Researcher: The target is a lamin tail-like protein from Dyadobacter: MKKRLSVLGAVLLSLFLFSYSCQDHQVPGEPPLLSTHELFYDSINGKCSFTTELEVLNIGTIPVTEYGVVFSAVGGGDGPFTDTPMVETHSKVIFDMPFSTGVKTKVGPQICTNNNYYRAYAILSNGTVVYAQTLHFTNL

The starting design is a 68-residue minibinder: QRFELQLGDNRVLSEEDYQEFMRDYREYQRQYGNSIQDFFQEQGQRYKQRFAERYGPITSLRLRIRQQ

Here is the predicted structure of the unmutated complex.
Amino acid sequence: MKKRLSVLGAVLLSLFLFSYSCQDHQVPGEPPLLSTHELFYDSINGKCSFTTELEVLNIGTIPVTEYGVVFSAVGGGDGPFTDTPMVETHSKVIFDMPFSTGVKTKVGPQICTNNNYYRAYAILSNGTVVYAQTLHFTNL
Amino acid sequence: QRFELQLGDNRVLSEEDYQEFMRDYREYQRQYGNSIQDFFQEQGQRYKQRFAERYGPITSLRLRIRQQ
């Protein structure tokens, strides 16, 4: 009598535990984390030809399909001048794959103007765009 | 706008070598009125070779555009 109730309780508890254990939670994807680094002029660059630098701090869990740095320049002709340049409307320097942690550099862009905003970006496989902090460049 | 002179590969330039470069730039600017980029374009390879003699082979000499 008591043994059958204990066996029934253990079976019911086991079924509950299996059901609970079989319920997978979908973990929301984690976006990447980037940082915008200051531009530099290399001794081998031509006039106004800068080297762009960014850092990938964390690659996240959502695949990145494109990454780089986006620019807004006074009189640039691409979208309005803004401290929040957008990949949809402004000029980009597109970095090479793969998207991996570390400091990355790419020669470009050519900047002959004295007032520029720029920030690192990543375009995710889900269509979301992630931006890092904006930096400002004045006076050449 | 601030500038910083850097060796490639994150090696540190001595204060003395930085001030040597900056003194020469200030004299160039006084004489010609030109930008630090113009100075660096004209003289950067000379300084790269000079610093390579002091620090060993270097891949580049970089002028970093610093935020205020």

Where does it sit?

Modeller: Its second strand pairs with target residues L39 to S43, its second helix lies alongside, and its ends reach target L135 to T138. All structures and outcomes here are computed, and none is measured. Each trial mutates the best binder so far, the parent sequence.

Researcher: If we make L7→F + Q37→Y + L63→I, do we lose affinity?

Modeller: Yes, predicted affinity falls sharply, and no reliable pose emerges. In the parent sequence, L63 shares a backbone hydrogen bond with target Y41, Q37 grazes the patch around it, and L7 has no steady contact. The larger rings may disturb packing, but no single mutation can be blamed.

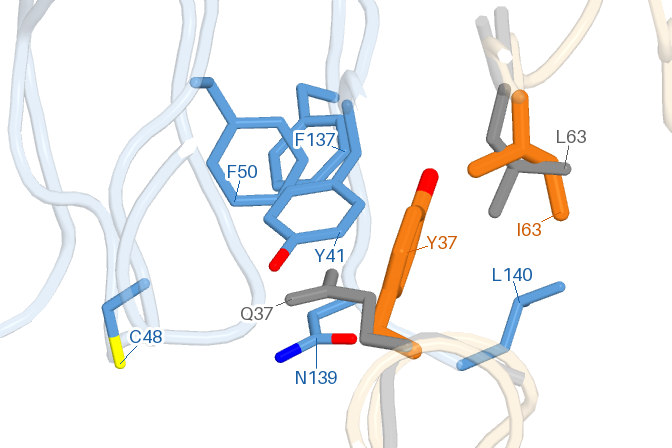
Q37→Y and L63→I near target Y41 and F137, with old side chains gray, new ones orange and target residues blue. Throughout, dashed lines are the polar contacts of just the one model drawn; the text goes by what most predictions agree on, which may be fewer bonds.

Researcher: If you tried R64→Q + I65→A + R66→T, what would you anticipate?

Modeller: A steep predicted decline, with no dependable pose. On the second strand, R64 and R66 form salt bridges with target E53 and E38, while I65 rests against target L39, F50 and F137. Both charges and much of that nonpolar surface go together.

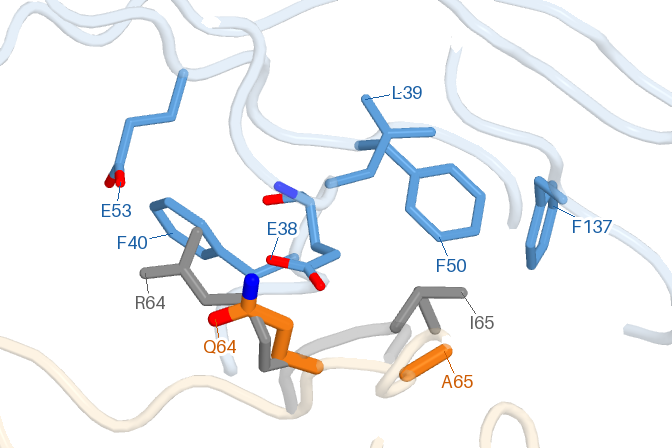
R64→Q and I65→A, overlaid on the parent pose, near target E38, L39, E53 and F137.

Researcher: Does Q1→D + F40→L + Q67→R push affinity up or down?

Modeller: Far down, in the prediction, leaving the placement uncertain. Q1 and Q67 ordinarily hydrogen-bond to target T138 and H136, and the binder's helical F40 covers target Y41 to S43. New charges or the lost ring could each matter.

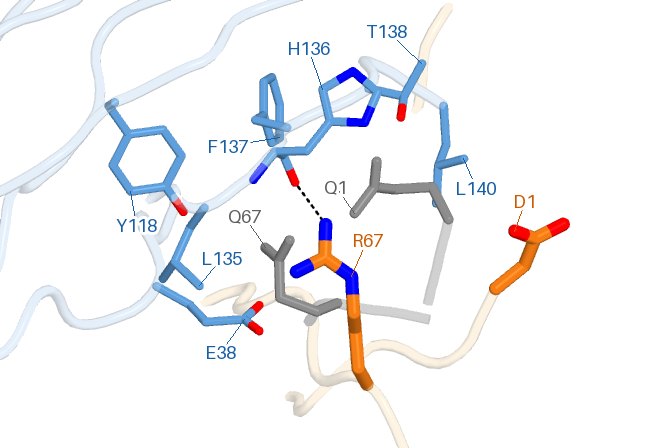
Q1→D and Q67→R near target E38, H136 and T138.

Researcher: Does D38→R + Q41→L + L63→V leave binding unchanged?

Modeller: No, modelled binding goes down. In the helix, positions 38 and 41 lose contact with target K47, and L41 only brushes target Y41 and N45. V63 keeps the backbone bond, and binder R62 gains packing against target D42. Arginine near a lysine may be unfavorable, but that mutation isn't isolated.

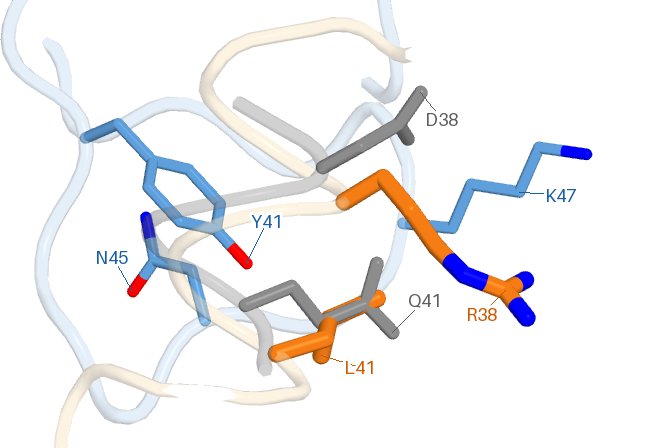
Q41→L and D38→R near target Y41, N45 and K47.

Researcher: Would S35→A + L63→R + R64→N hurt how this binder sticks?

Modeller: Yes, it's predicted to hurt badly, and the pose becomes unreliable. The loop residue S35 hardly reaches the target, so I suspect the strand, where a leucine becomes charged and the partner of target E53 disappears.

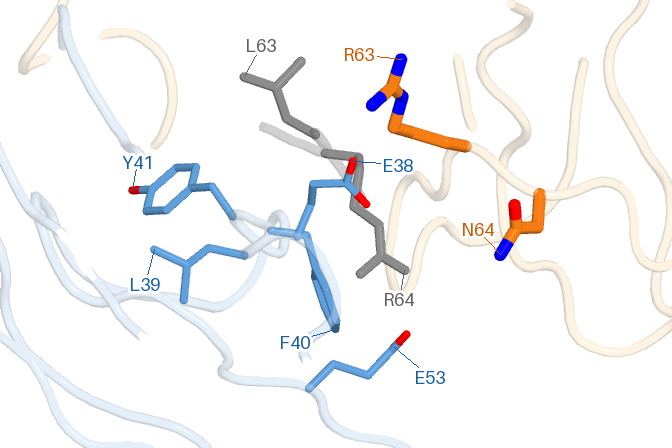
R64→N and L63→R, overlaid on the parent pose, near target Y41 and E53.

Researcher: Would L63→N alone help or hurt?

Modeller: Hurt, greatly, with no trustworthy pose predicted. Asparagine could in principle make the same backbone bond to target Y41. I infer that leucine's shape and nonpolar character help hold the strand in place.

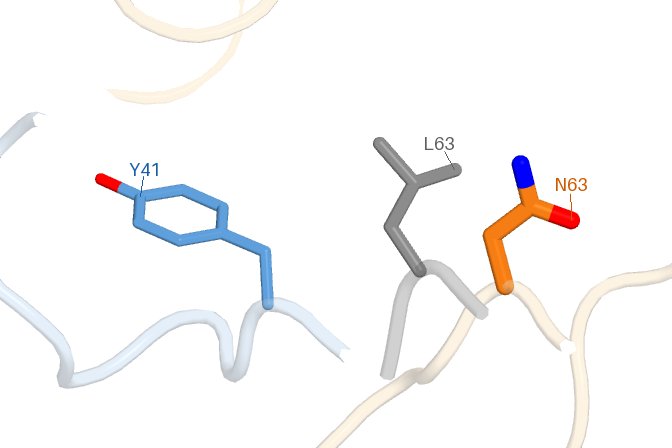
L63→N, overlaid on the parent pose, beside target Y41.

Researcher: If we make R66→V, do we lose affinity?

Modeller: Yes, computed affinity falls. Arginine lies against target E38 and pairs with its charge, whereas valine scarcely reaches it. Valine suits strands, but that apparently cannot make up for the salt bridge.

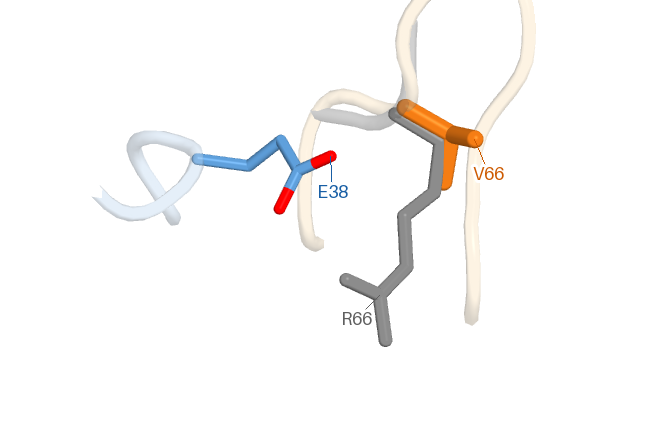
R66→V beside target E38.

Researcher: What would you anticipate from G44→A?

Modeller: A predicted improvement. This glycine in the second helix only skims target S43, and alanine's methyl group settles against it. Alanine also favors helices, so both effects may contribute. This becomes the parent sequence.

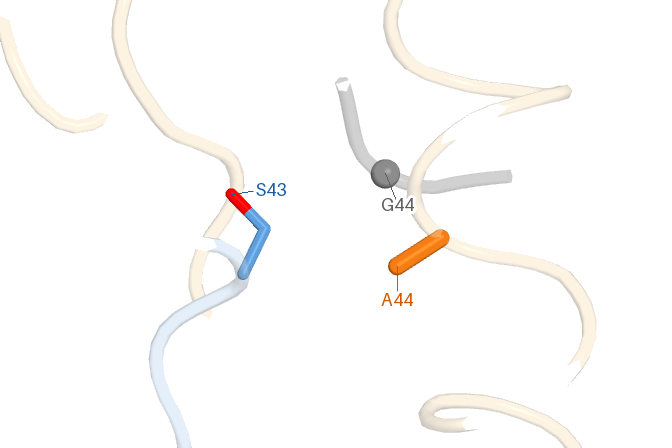
G44→A beside target S43.

Researcher: I'd welcome your opinion on whether V12→P moves affinity up or down.

Modeller: Down, by prediction. Neither residue makes steady target contact from this loop, yet binder I65 loses its packing against target L39. Proline's rigid backbone may shift the fold, though the contacts don't show how.

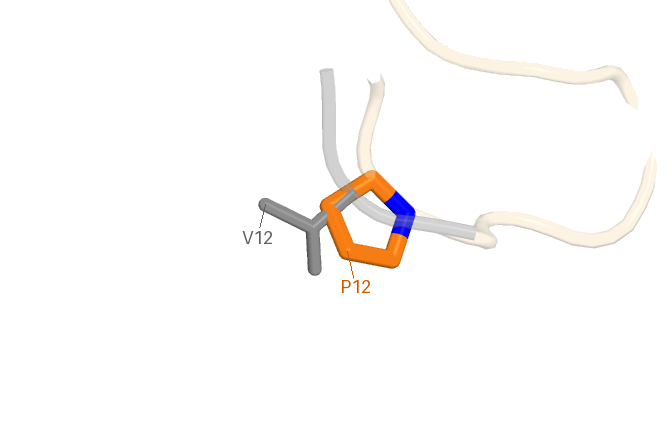
V12→P, with no target residue close enough to draw.

Researcher: Does Q31→E + Q41→N + L61→F leave binding unchanged?

Modeller: No, predicted binding drops heavily, without a credible pose. Q31, in the first helix, has no steady contact, but Q41 leans on target K47 and the backbone of L61 bonds to target S43. A shorter reach or a bulkier strand residue could be responsible.

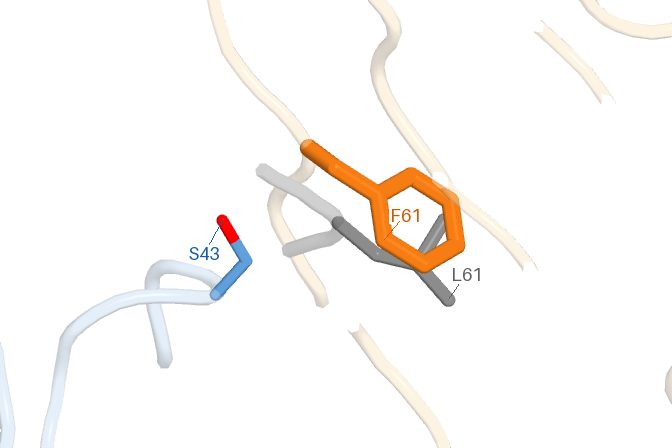
L61→F beside target S43.

Researcher: Would I65→P hurt how it sticks?

Modeller: Yes, severely, in the model. Isoleucine pairs backbones with target L39 and nestles against target L39, Y41 and F137. Proline, which lacks a backbone amide hydrogen, keeps only glancing contacts. Hydrogen bonds from binder Q1 to target T138 and from binder R64 to target E38 also vanish, suggesting that the disruption spreads.

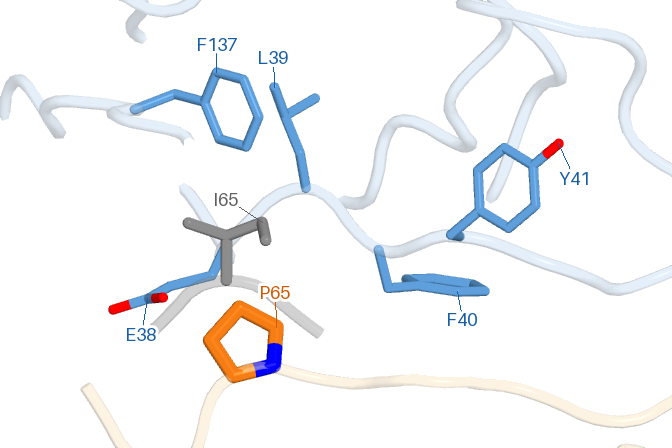
I65→P near target L39, Y41 and F137.

Researcher: Would N10→G + L13→V + D38→E help or hurt?

Modeller: Help, according to the prediction. The two loop positions and the helix position have no steady target contact before or after, and binder Q37 even loses a hydrogen bond to target N139. The contacts don't explain the gain, though the binder's own fold might benefit. All three mutations join the parent sequence.

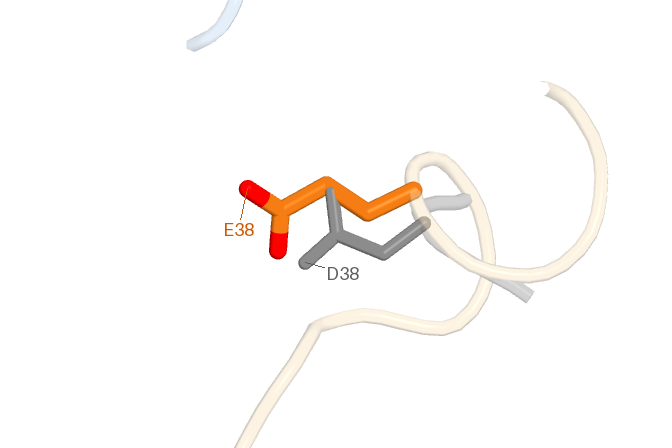
D38→E, with no target residue close enough to draw.

Researcher: If we make S35→D + L61→F + R62→P, do we lose affinity?

Modeller: Yes, a large loss is predicted, and the pose is unresolved. S35 only grazes target N139, but R62 lies on target F40 and forms a salt bridge with target D42. Proline removes that charge and may distort the strand. L61→F again comes with other mutations, so its share is unknown.

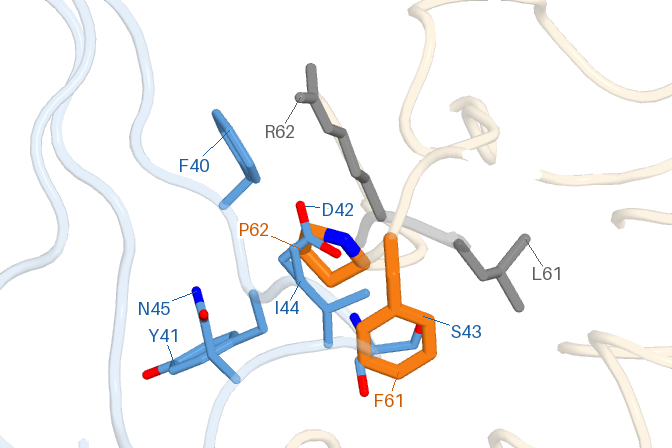
R62→P and L61→F, overlaid on the parent pose, along target F40 to N45.

Researcher: What outcome would you anticipate for K48→Y?

Modeller: Essentially no predicted change. From the second helix, tyrosine hydrogen-bonds to target S43, which lysine hardly reaches. However, binder A44 loses its packing there, and binder S60 and R62 lose their polar links to target D42. These seem to cancel, and the parent sequence keeps K48.

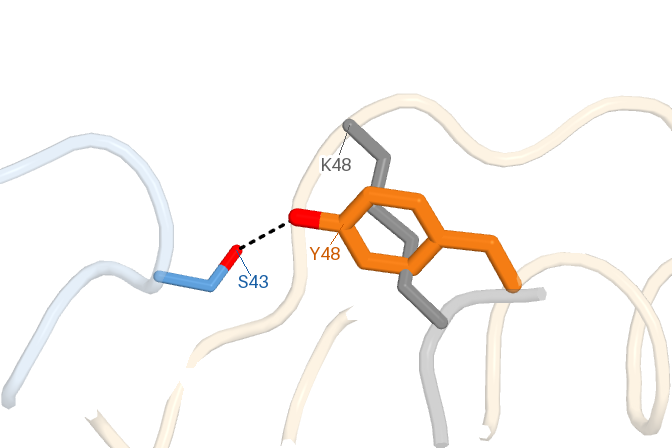
K48→Y beside target S43.

Researcher: Does R66→A push affinity up or down?

Modeller: Down, as modelled. Like valine, alanine is too short and uncharged to replace the packing and salt bridge with target E38.

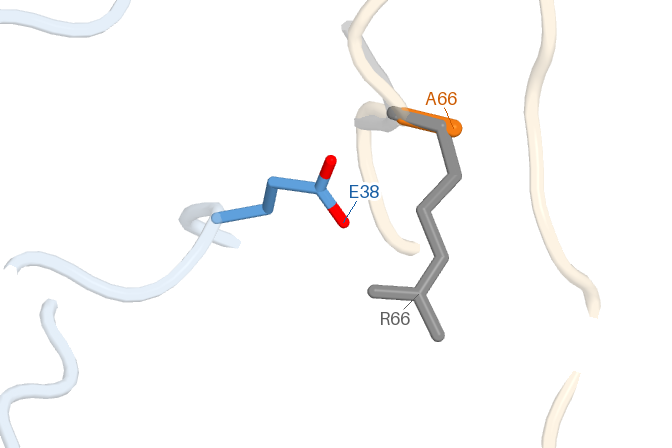
R66→A beside target E38.

Researcher: Does R66→N leave binding unchanged?

Modeller: No, computed binding goes down a long way. Asparagine still rests against target E38 but offers no salt bridge. Binder R64 also loses its packing there, and binder I65 loses its backbone bond and packing with target L39. Asparagine's weak preference for strands may explain the wider damage.

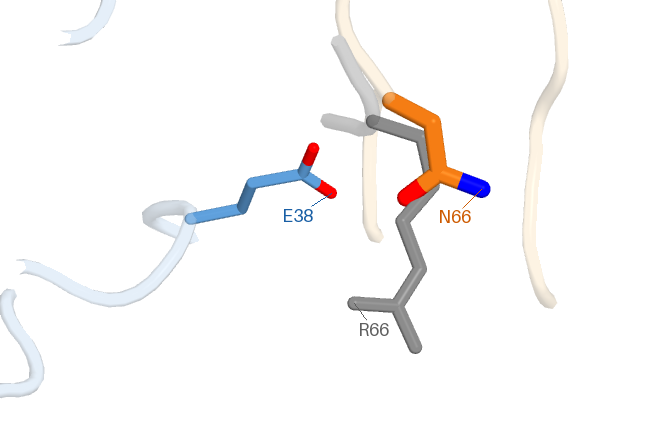
R66→N beside target E38.

Researcher: Would Q37→E + F40→Y + R64→N hurt how it sticks?

Modeller: Yes, it's expected to hurt greatly, with no convincing pose. The binder's Q37 and F40 both lie against target Y41, and the mutations add a charge and a hydroxyl there. R64→N also removes the bridge to target E53. Their effects can't be separated.

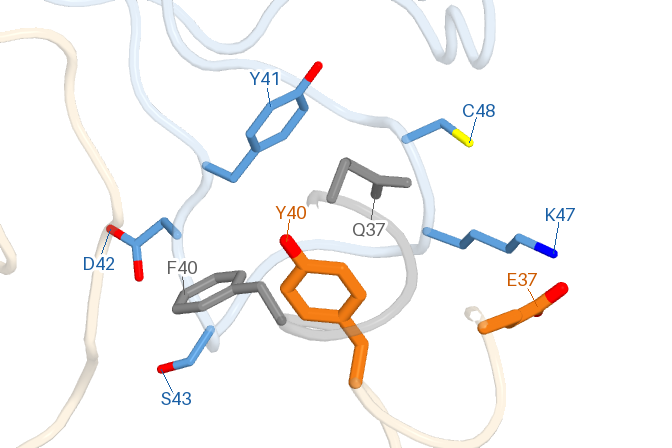
Q37→E and F40→Y, overlaid on the parent pose, near target Y41, D42 and S43.

Researcher: Would M22→L + Y25→Q + I36→N help or hurt?

Modeller: Hurt, substantially, with no settled pose predicted. M22 has no steady contact, while Y25 and I36 just brush target L140 and N139. That hardly explains the loss. Making two largely nonpolar helix residues polar may weaken the binder's core.

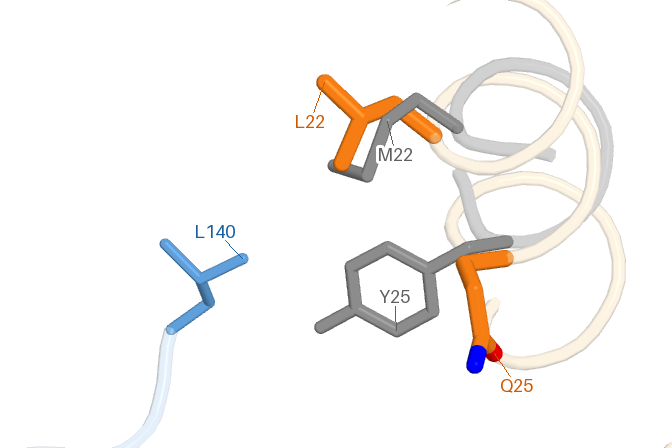
Y25→Q and M22→L, overlaid on the parent pose, near target L140.

Researcher: Which design comes out best?

Modeller: The one carrying N10→G + L13→V + D38→E + G44→A: QRFELQLGDGRVVSEEDYQEFMRDYREYQRQYGNSIQEFFQEQAQRYKQRFAERYGPITSLRLRIRQQ

It is predicted to bind far better than the start, and its interface is modelled with confidence.

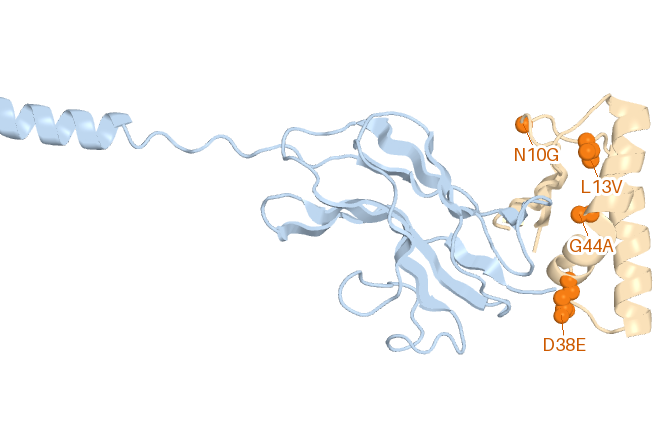
The final complex, with the target pale blue, the binder pale orange and side chains that differ from the start as orange spheres.

Researcher: So what does this target want from a binder?

Modeller: The predictions favor an intact strand, with binder L61, L63 and I65 pairing backbones with target S43, Y41 and L39. They prefer leucine over asparagine at 63, and a nonpolar side chain at 65 against target L39, Y41 and F137. Arginines at binder 62, 64 and 66 meet target D42, E53 and E38, though only position 66 is tested alone.

In the helix, they favor alanine over glycine at 44, against target S43. The best design also keeps its aromatic F40 over target Y41 to S43 and Q41 against target K47, with Q1, S60 and Q67 supplying hydrogen bonds from the loops.

The predictions argue against proline in the pairing strand or at 12, short neutral residues at 66 and, less certainly, polar replacements for nonpolar helix residues. They also suggest that a new hydrogen bond gains little when it displaces existing contacts.